Minibinder variants against a Zobellia response regulator receiver domain

The binder covers a helix near the N-terminus of its target, the receiver domain of a two-component response regulator from Zobellia, along with the neighbouring loops. This surface has a hydrophobic centre bordered by acidic and basic side chains. Every structure and binding outcome here is computed, not measured.

Target sequence: MSNYKKICIIDDDAIAVFGLKRGLQSMKSIPDPLIYENGLQAIEGFKKMIEEDAELPTFILLDINMPVMGGWDFISQMNEIWPKDKEKPTIYMMTSSISDQDVEKARTFNLEKNYLIKPVFAETLVRILLP

Starting binder, 94 residues: SIPEQIKALKVKLEALKKQAMRMLKSGAVKKYVRMMFDVLMKHGNEPGGKALAKKIDRKLAKEVEKAPPDPATVRVVLMAYLTAKDIVRLEAMQ

Predicted starting complex, target first:
């Protein structure tokens, strides 16, 4: 069984996504990421993959402050739809700053240590993906 | 304070914008980067301004694919862009 990371990026900013893709590509052992522009698009995509028994992501880079469906609402809905017999992905939340309100939300999801301060670049990606 | 934070961010943004314009090679990428900042700073909190910024971002993405900037340039442009978005967010809180 292959032991590789399938990365999903959820961010509505195309140039931020370009920077993340470029950083992941520099790591050569990491496949091209799955990319969604918002939480709703991501949830719809995951539901389709689940229905088709397709390979699900193992790692998610998530912009907390997205329109349409915010990052916290995405995490809540993802947790509801994820198959009970499959391991949930590791989530890192991307934000420009960490507020007291964000800290409280992260505790609710047991993600208080999984923050990345935007912009996220290759050196940060190496640290979290290739520890 | 929020006004002091915005003032500091505006100084930071102008320095980053100058650096980004110096580093960008493609005229088309430069054009849309400049347009992105103009829309964010003038219209970032207006009802249609966010939609316009998104349209510019999509055009910028296409031009970046045609003439990709080097990693150091991408870093400076992204730092400037996020600084601008922080200003827009803080201004909405006033």
């Amino acid at each position: 069984m292959s032991n590789y990371k399938k990365i999903c990026i959820i961010d509505d900013d195309a140039i931020a996504v370009f920077g993340l893709k470029r950083g992941l590509q520099s790591m050569k052992s990491i496949p091209d990421p799955l990319i969604y522009e918002n939480g709703l698009q991501a949830i719809e995509g995951f539901k389709k993959m689940i229905e088709e028994d397709a390979e699900l992501p193992t790692f998610i880079l998530l912009d907390i402050n997205m329109p349409v469906m915010g990052g916290w609402d995405f995490i809540s809905q993802m947790n509801e739809i994820w198959p009970k017999d499959k391991e949930k992905p590791t989530i890192y939340m991307m934000t420009s700053s960490i507020s007291d309100q964000d800290v409280e939300k992260a505790r609710t999801f047991n993600l208080e240590k999984n923050y990345l301060i935007k912009p996220v670049f290759a050196e940060t990606l190496v640290r979290i993906l290739l520890p | 304070s929020i006004p002091e934070q915005i003032k500091a961010l505006k100084v930071k943004l102008e320095a980053l914008k100058k650096q980004a314009m110096r580093m960008l090679k493609s005229g088309a990428v430069k054009k849309y980067v400049r347009m992105m900042f103009d829309v964010l700073m003038k219209h970032g909190n207006e009802p249609g301004g966010k939609a316009l910024a998104k349209k510019i971002d999509r055009k910028l993405a296409k031009e970046v694919e045609k003439a990709p900037p080097d990693p150091a340039t991408v870093r400076v442009v992204l730092m400037a862009y996020l600084t601008a978005k922080d200003i827009v967010r803080l201004e909405a809180m006033q």

Binder helices 3 and 4 lie across target residues A14, I15, A16 and F18, reaching D12, D13 and E37 as well as K118, P119, F121 and E123. Each step makes a mutation in the running best binder, and only predicted improvements are carried forward.

1. D86Y replaces a helix 4 aspartate that only grazes target S96. The variant's predicted affinity is lower than that of the starting design. The tyrosine also just brushes S96, so the contacts do not explain the loss.

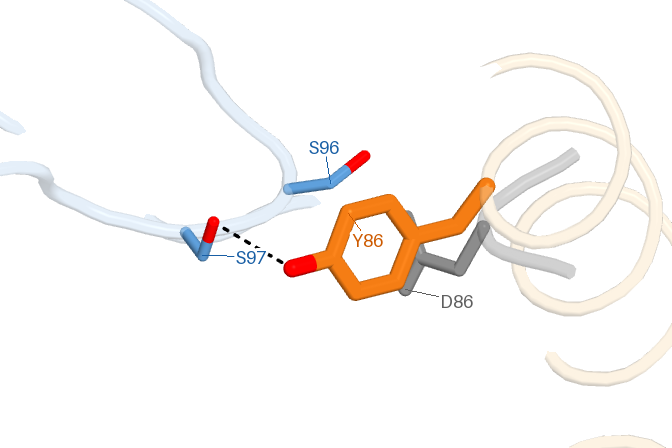
D86Y near target S96 and S97, with the old side chain in gray, the new one in orange and target residues in blue. In every panel, a dashed line is a polar contact in that particular model; the description keeps to bonds found in a majority of the models.

2. R75K changes a helix 4 arginine that rests on target F121 and forms a salt bridge with target E123. It is expected to leave binding as is. Lysine keeps the F121 contact without the bridge, while helix 3 gains contacts with target A14 and I15. The bridge may be dispensable, or those gains may offset it.

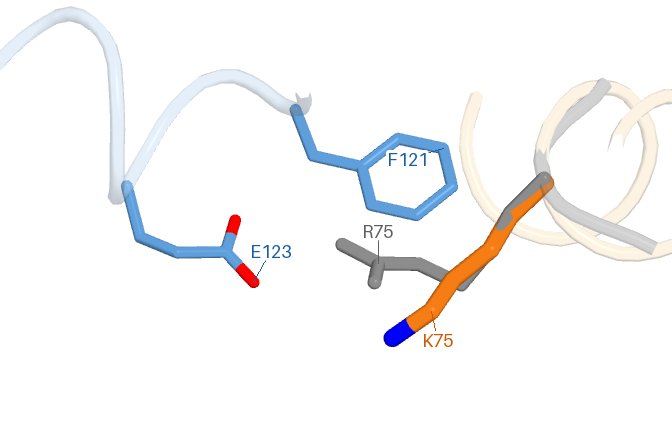
R75K with target F121 and E123.

3. V64L lengthens a helix 3 side chain that lies against target F18. Modelled in complex, the variant appears to be a far stronger binder, and it becomes the running best. Leucine still meets F18. Binder D57 gains packing against target D13 and I15 and a hydrogen bond to the I15 backbone, while binder P69 loses its backbone hydrogen bond to target R22. Leucine's reach and greater helix propensity may seat helix 3 better.

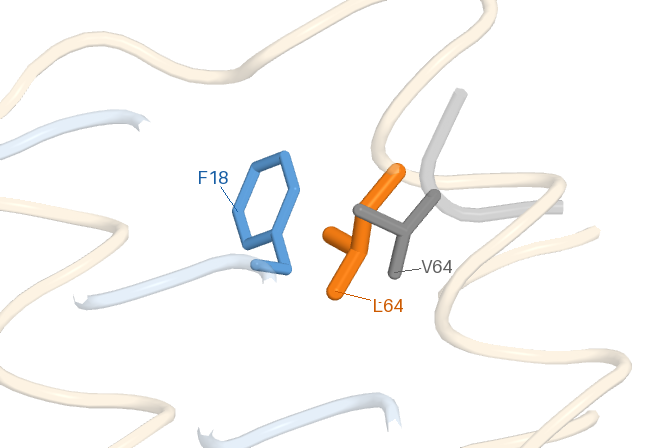
V64L beside target F18.

4. L64F puts an aromatic ring in place of that leucine on target F18. After this mutation, predicted affinity is on a par with the running best. The F18 contact persists amid nearby trades: target I15, for example, loses packing from binder D57 and L60 but gains it from A61. The site apparently accommodates a ring without benefiting, and L64 stays.

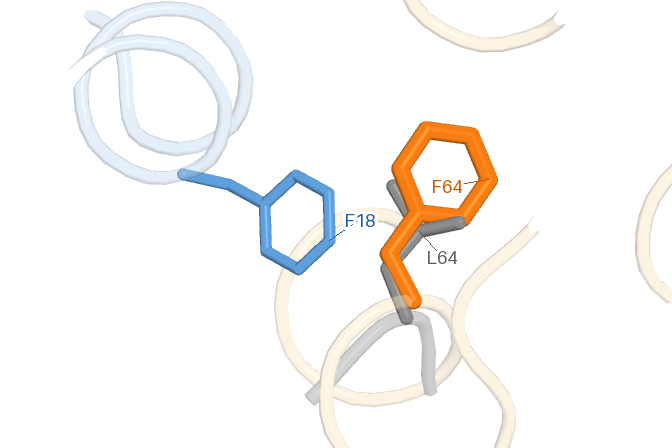
L64F beside target F18.

5. R58K alters the helix 3 arginine that pairs with target E37. Given this mutation, the binder is predicted to bind no differently. Lysine forms the same salt bridge, which suggests that either positive side chain serves here.

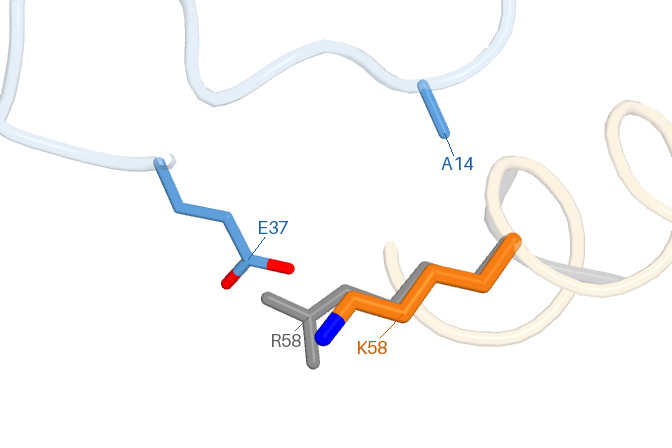
R58K with target A14 and E37.

6. Y81K replaces a helix 4 tyrosine that hydrogen-bonds to target D13 and packs against both D13 and I15. Computed affinity is lower than for the running best. Lysine makes a salt bridge with D13 but leaves I15, and binder D57 loses its hydrogen bond to the I15 backbone. A charge pair seems a poor substitute for a ring that combines polar and hydrophobic contact.

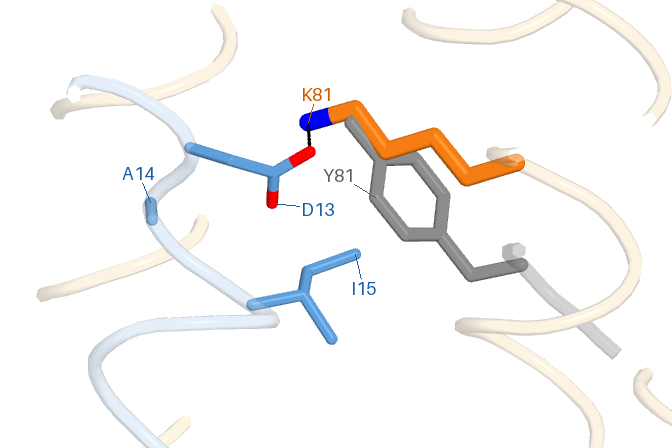
Y81K with target D13, A14 and I15.

7. M79F changes a helix 4 methionine in contact with target F121. Binding is expected to stay about the same. Phenylalanine reaches target P119 as well as F121, but the wider contact apparently adds little to what methionine provides.

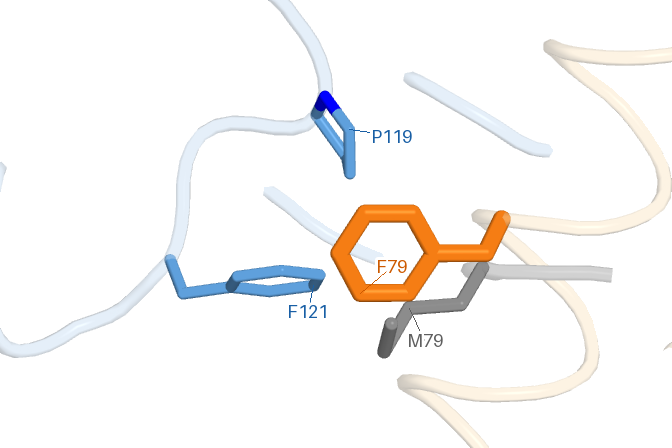
M79F with target P119 and F121.

8. V74S puts a small polar residue where a helix 4 valine sits against target F18. In the modelled complex, this variant seems a weaker binder. Serine gives up F18 and hydrogen-bonds to target R22, as does the backbone of binder P69. These bonds, which compete with water, probably do not repay the lost hydrophobic packing.

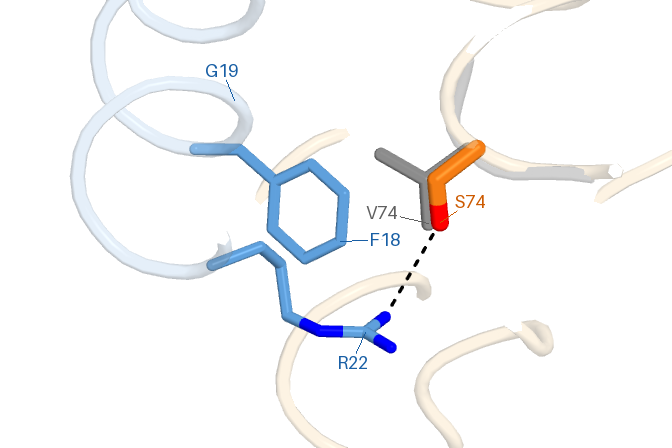
V74S with target F18, G19 and R22.

9. D86Q neutralizes the helix 4 aspartate at the edge of target S96. The prediction is for parity in affinity with the running best. Glutamine has no lasting target contact, and binder D57 loses contacts with target D13 and A14. Although step 1 uses a different background, the comparison hints that its predicted loss reflects the tyrosine more than the missing charge.

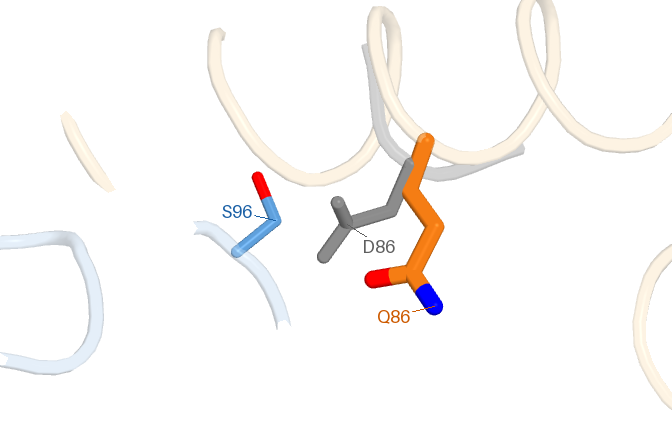
D86Q near target S96.

10. L64I exchanges the helix 3 leucine on target F18 for its isomer. With this mutation, the binder is expected to bind far worse. Isoleucine still touches F18, but binder D57 and L60 lose their hold on target I15, despite gains elsewhere. Isoleucine and valine both branch at the beta carbon, unlike leucine and phenylalanine, so branching close to the backbone may disturb how this helix sits.

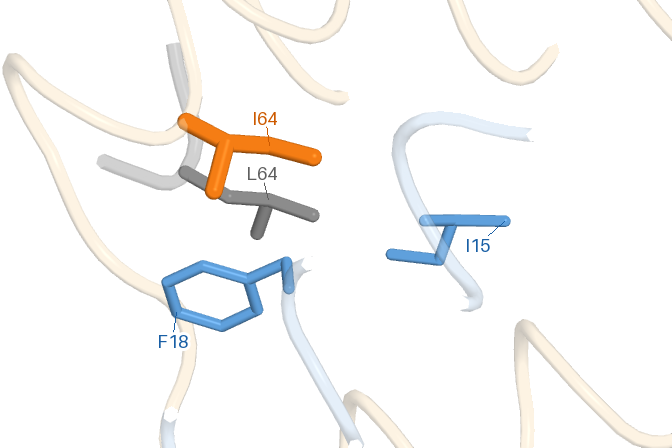
L64I with target I15 and F18.

11. K54Y replaces a helix 3 lysine that, in the running best, only skims target D12. The variant's predicted affinity is similar. Tyrosine hydrogen-bonds to target E37, and binder R58 gains contacts with target A14 and the D12 backbone. This polar edge seems to accept different arrangements about equally.

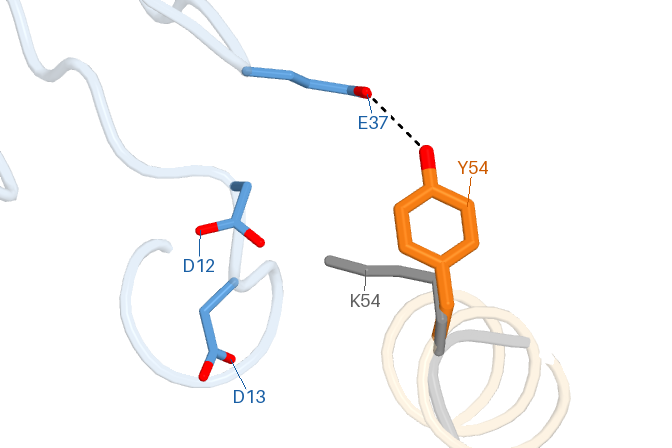
K54Y with target D12, D13 and E37.

12. R89Y changes a helix 4 arginine in marginal contact with target S96 and S97. It is expected to leave binding much as it is. Tyrosine finds no consistent partner on the target, which fits a position that contributes little to the interface.

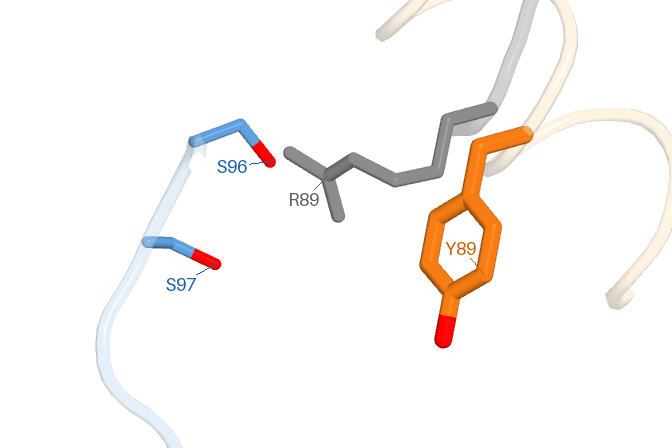
R89Y near target S96 and S97.

13. M36I alters a helix 2 methionine that scarcely reaches target I15. Modelled with the target, the variant seems no different as a binder. Isoleucine's contact is just as faint, probably too faint for the change in shape to matter.

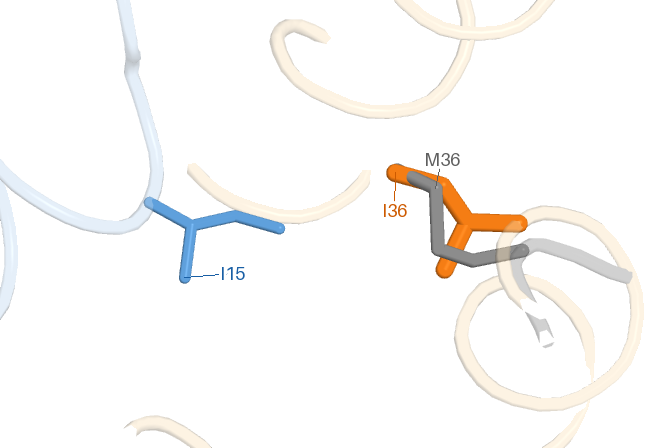
M36I near target I15.

14. D57Y replaces a helix 3 aspartate that lies against target D13, A14 and I15 and hydrogen-bonds to the backbone of A14 and I15, despite sharing the negative charge of D13. After this mutation, the binder shows a predicted loss in affinity. Of those contacts, tyrosine keeps only packing on I15. A short carboxylate suits the exposed backbone NH groups at the start of a helix, and that fit plausibly outweighs the repulsion.

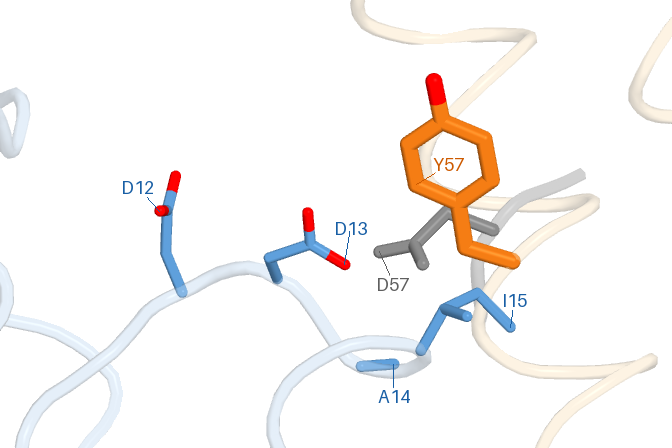
D57Y with target D12, D13, A14 and I15.

15. V74G removes the helix 4 valine side chain that meets target F18. The resulting binder is predicted to bind worse. Glycine makes no stable target contact and may also loosen the helix. Since serine loses F18 too, missing hydrophobic contact is the simplest shared explanation.

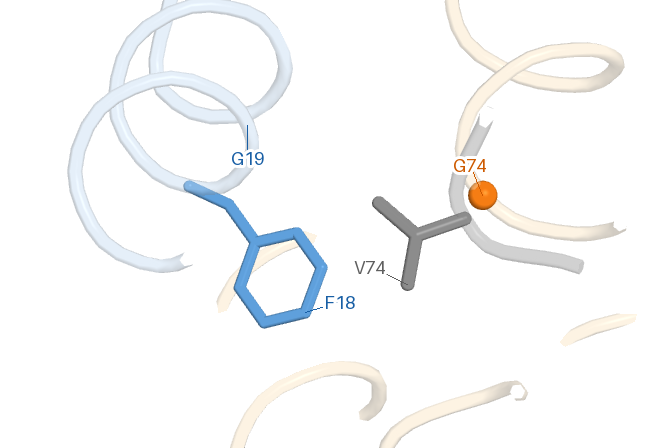
V74G with target F18 and G19.

16. Y81N substitutes a short amide for the helix 4 tyrosine spanning target D13 and I15. Predicted affinity is far lower than for the running best. The variant cannot be placed reliably on the target, so its contacts are unknown. Asparagine presumably offers neither the ring's packing nor the reach and charge that let lysine hold on to D13.

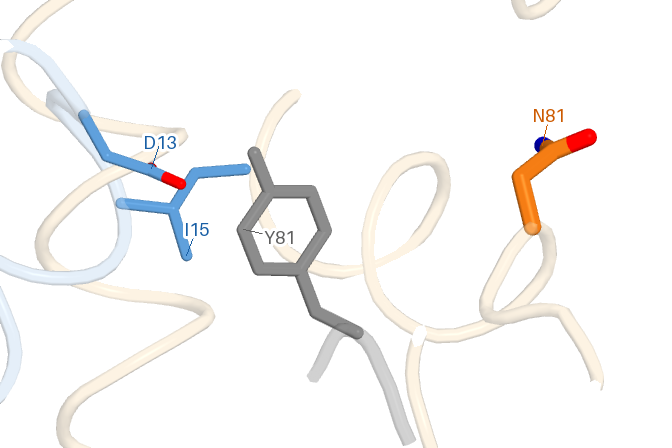
Y81N, laid onto the earlier design's pose, with target D13 and I15.

17. E65K reverses the charge of a helix 3 glutamate that touches target F18 and forms a salt bridge with target K21. It is expected to weaken binding. Lysine retains the F18 contact but puts a positive charge beside K21, so the likely cause is an attraction turned into a repulsion.

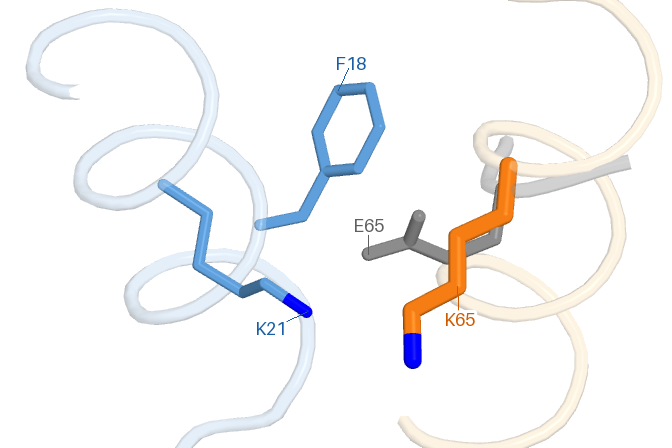
E65K with target F18 and K21.

18. L82F enlarges a helix 4 leucine that rests against target K118 and P119. In the modelled complex, the variant appears to be a stronger binder, and it becomes the running best. Phenylalanine keeps those partners and also reaches target A16. The ring may fill the space between the target's helix and loop more fully, enough to outweigh the contacts that binder D57 loses with target D13 and A14.

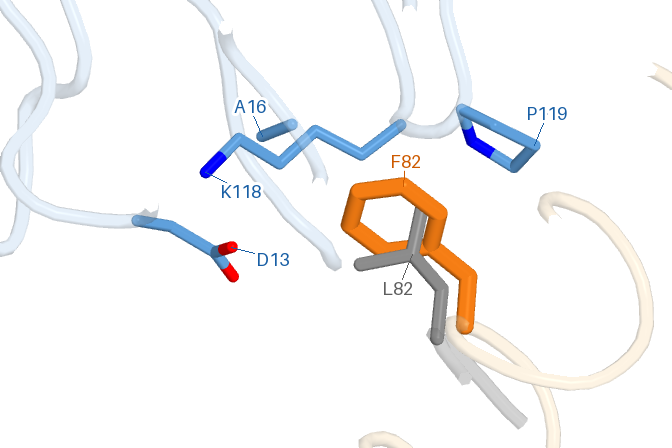
L82F with target D13, A16, K118 and P119.

The best design overall is V64L/L82F. Its interface is modelled with confidence, and it is predicted to bind far better than the starting design.

Final sequence: SIPEQIKALKVKLEALKKQAMRMLKSGAVKKYVRMMFDVLMKHGNEPGGKALAKKIDRKLAKELEKAPPDPATVRVVLMAYFTAKDIVRLEAMQ

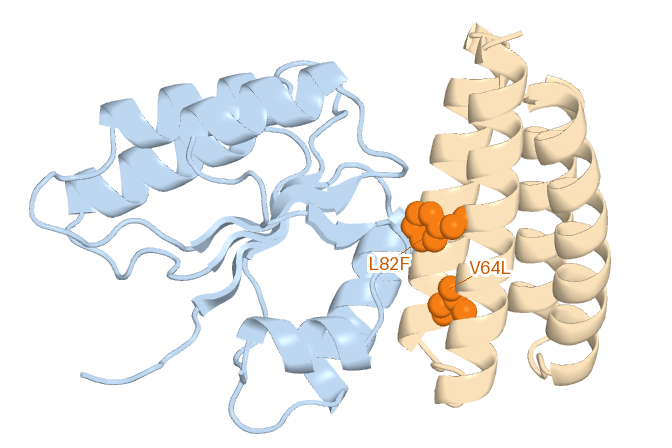
The final complex, with the target in pale blue, the binder in pale orange and the V64L/L82F side chains as orange spheres.

The predictions favor a binder that covers the target's hydrophobic centre with well-fitted side chains from helices 3 and 4. Against target F18, they prefer leucine or phenylalanine at binder position 64 and a hydrophobic residue such as valine at 74. Tyrosine at 81 serves both target D13 and I15, and phenylalanine at 82 spans target A16, K118 and P119. Around this core, they favor aspartate at binder position 57, by the start of the target helix, and glutamate at 65, opposite target K21.

Binder positions 36, 54, 58, 75, 79 and 89 tolerate the substitutions tried, and extra contacts there bring no predicted gain. The changes to avoid, on these predictions, are beta-branching at 64, serine or glycine at 74, loss of the tyrosine at 81, a positive charge at 65, and a bulky tyrosine at 57 or 86.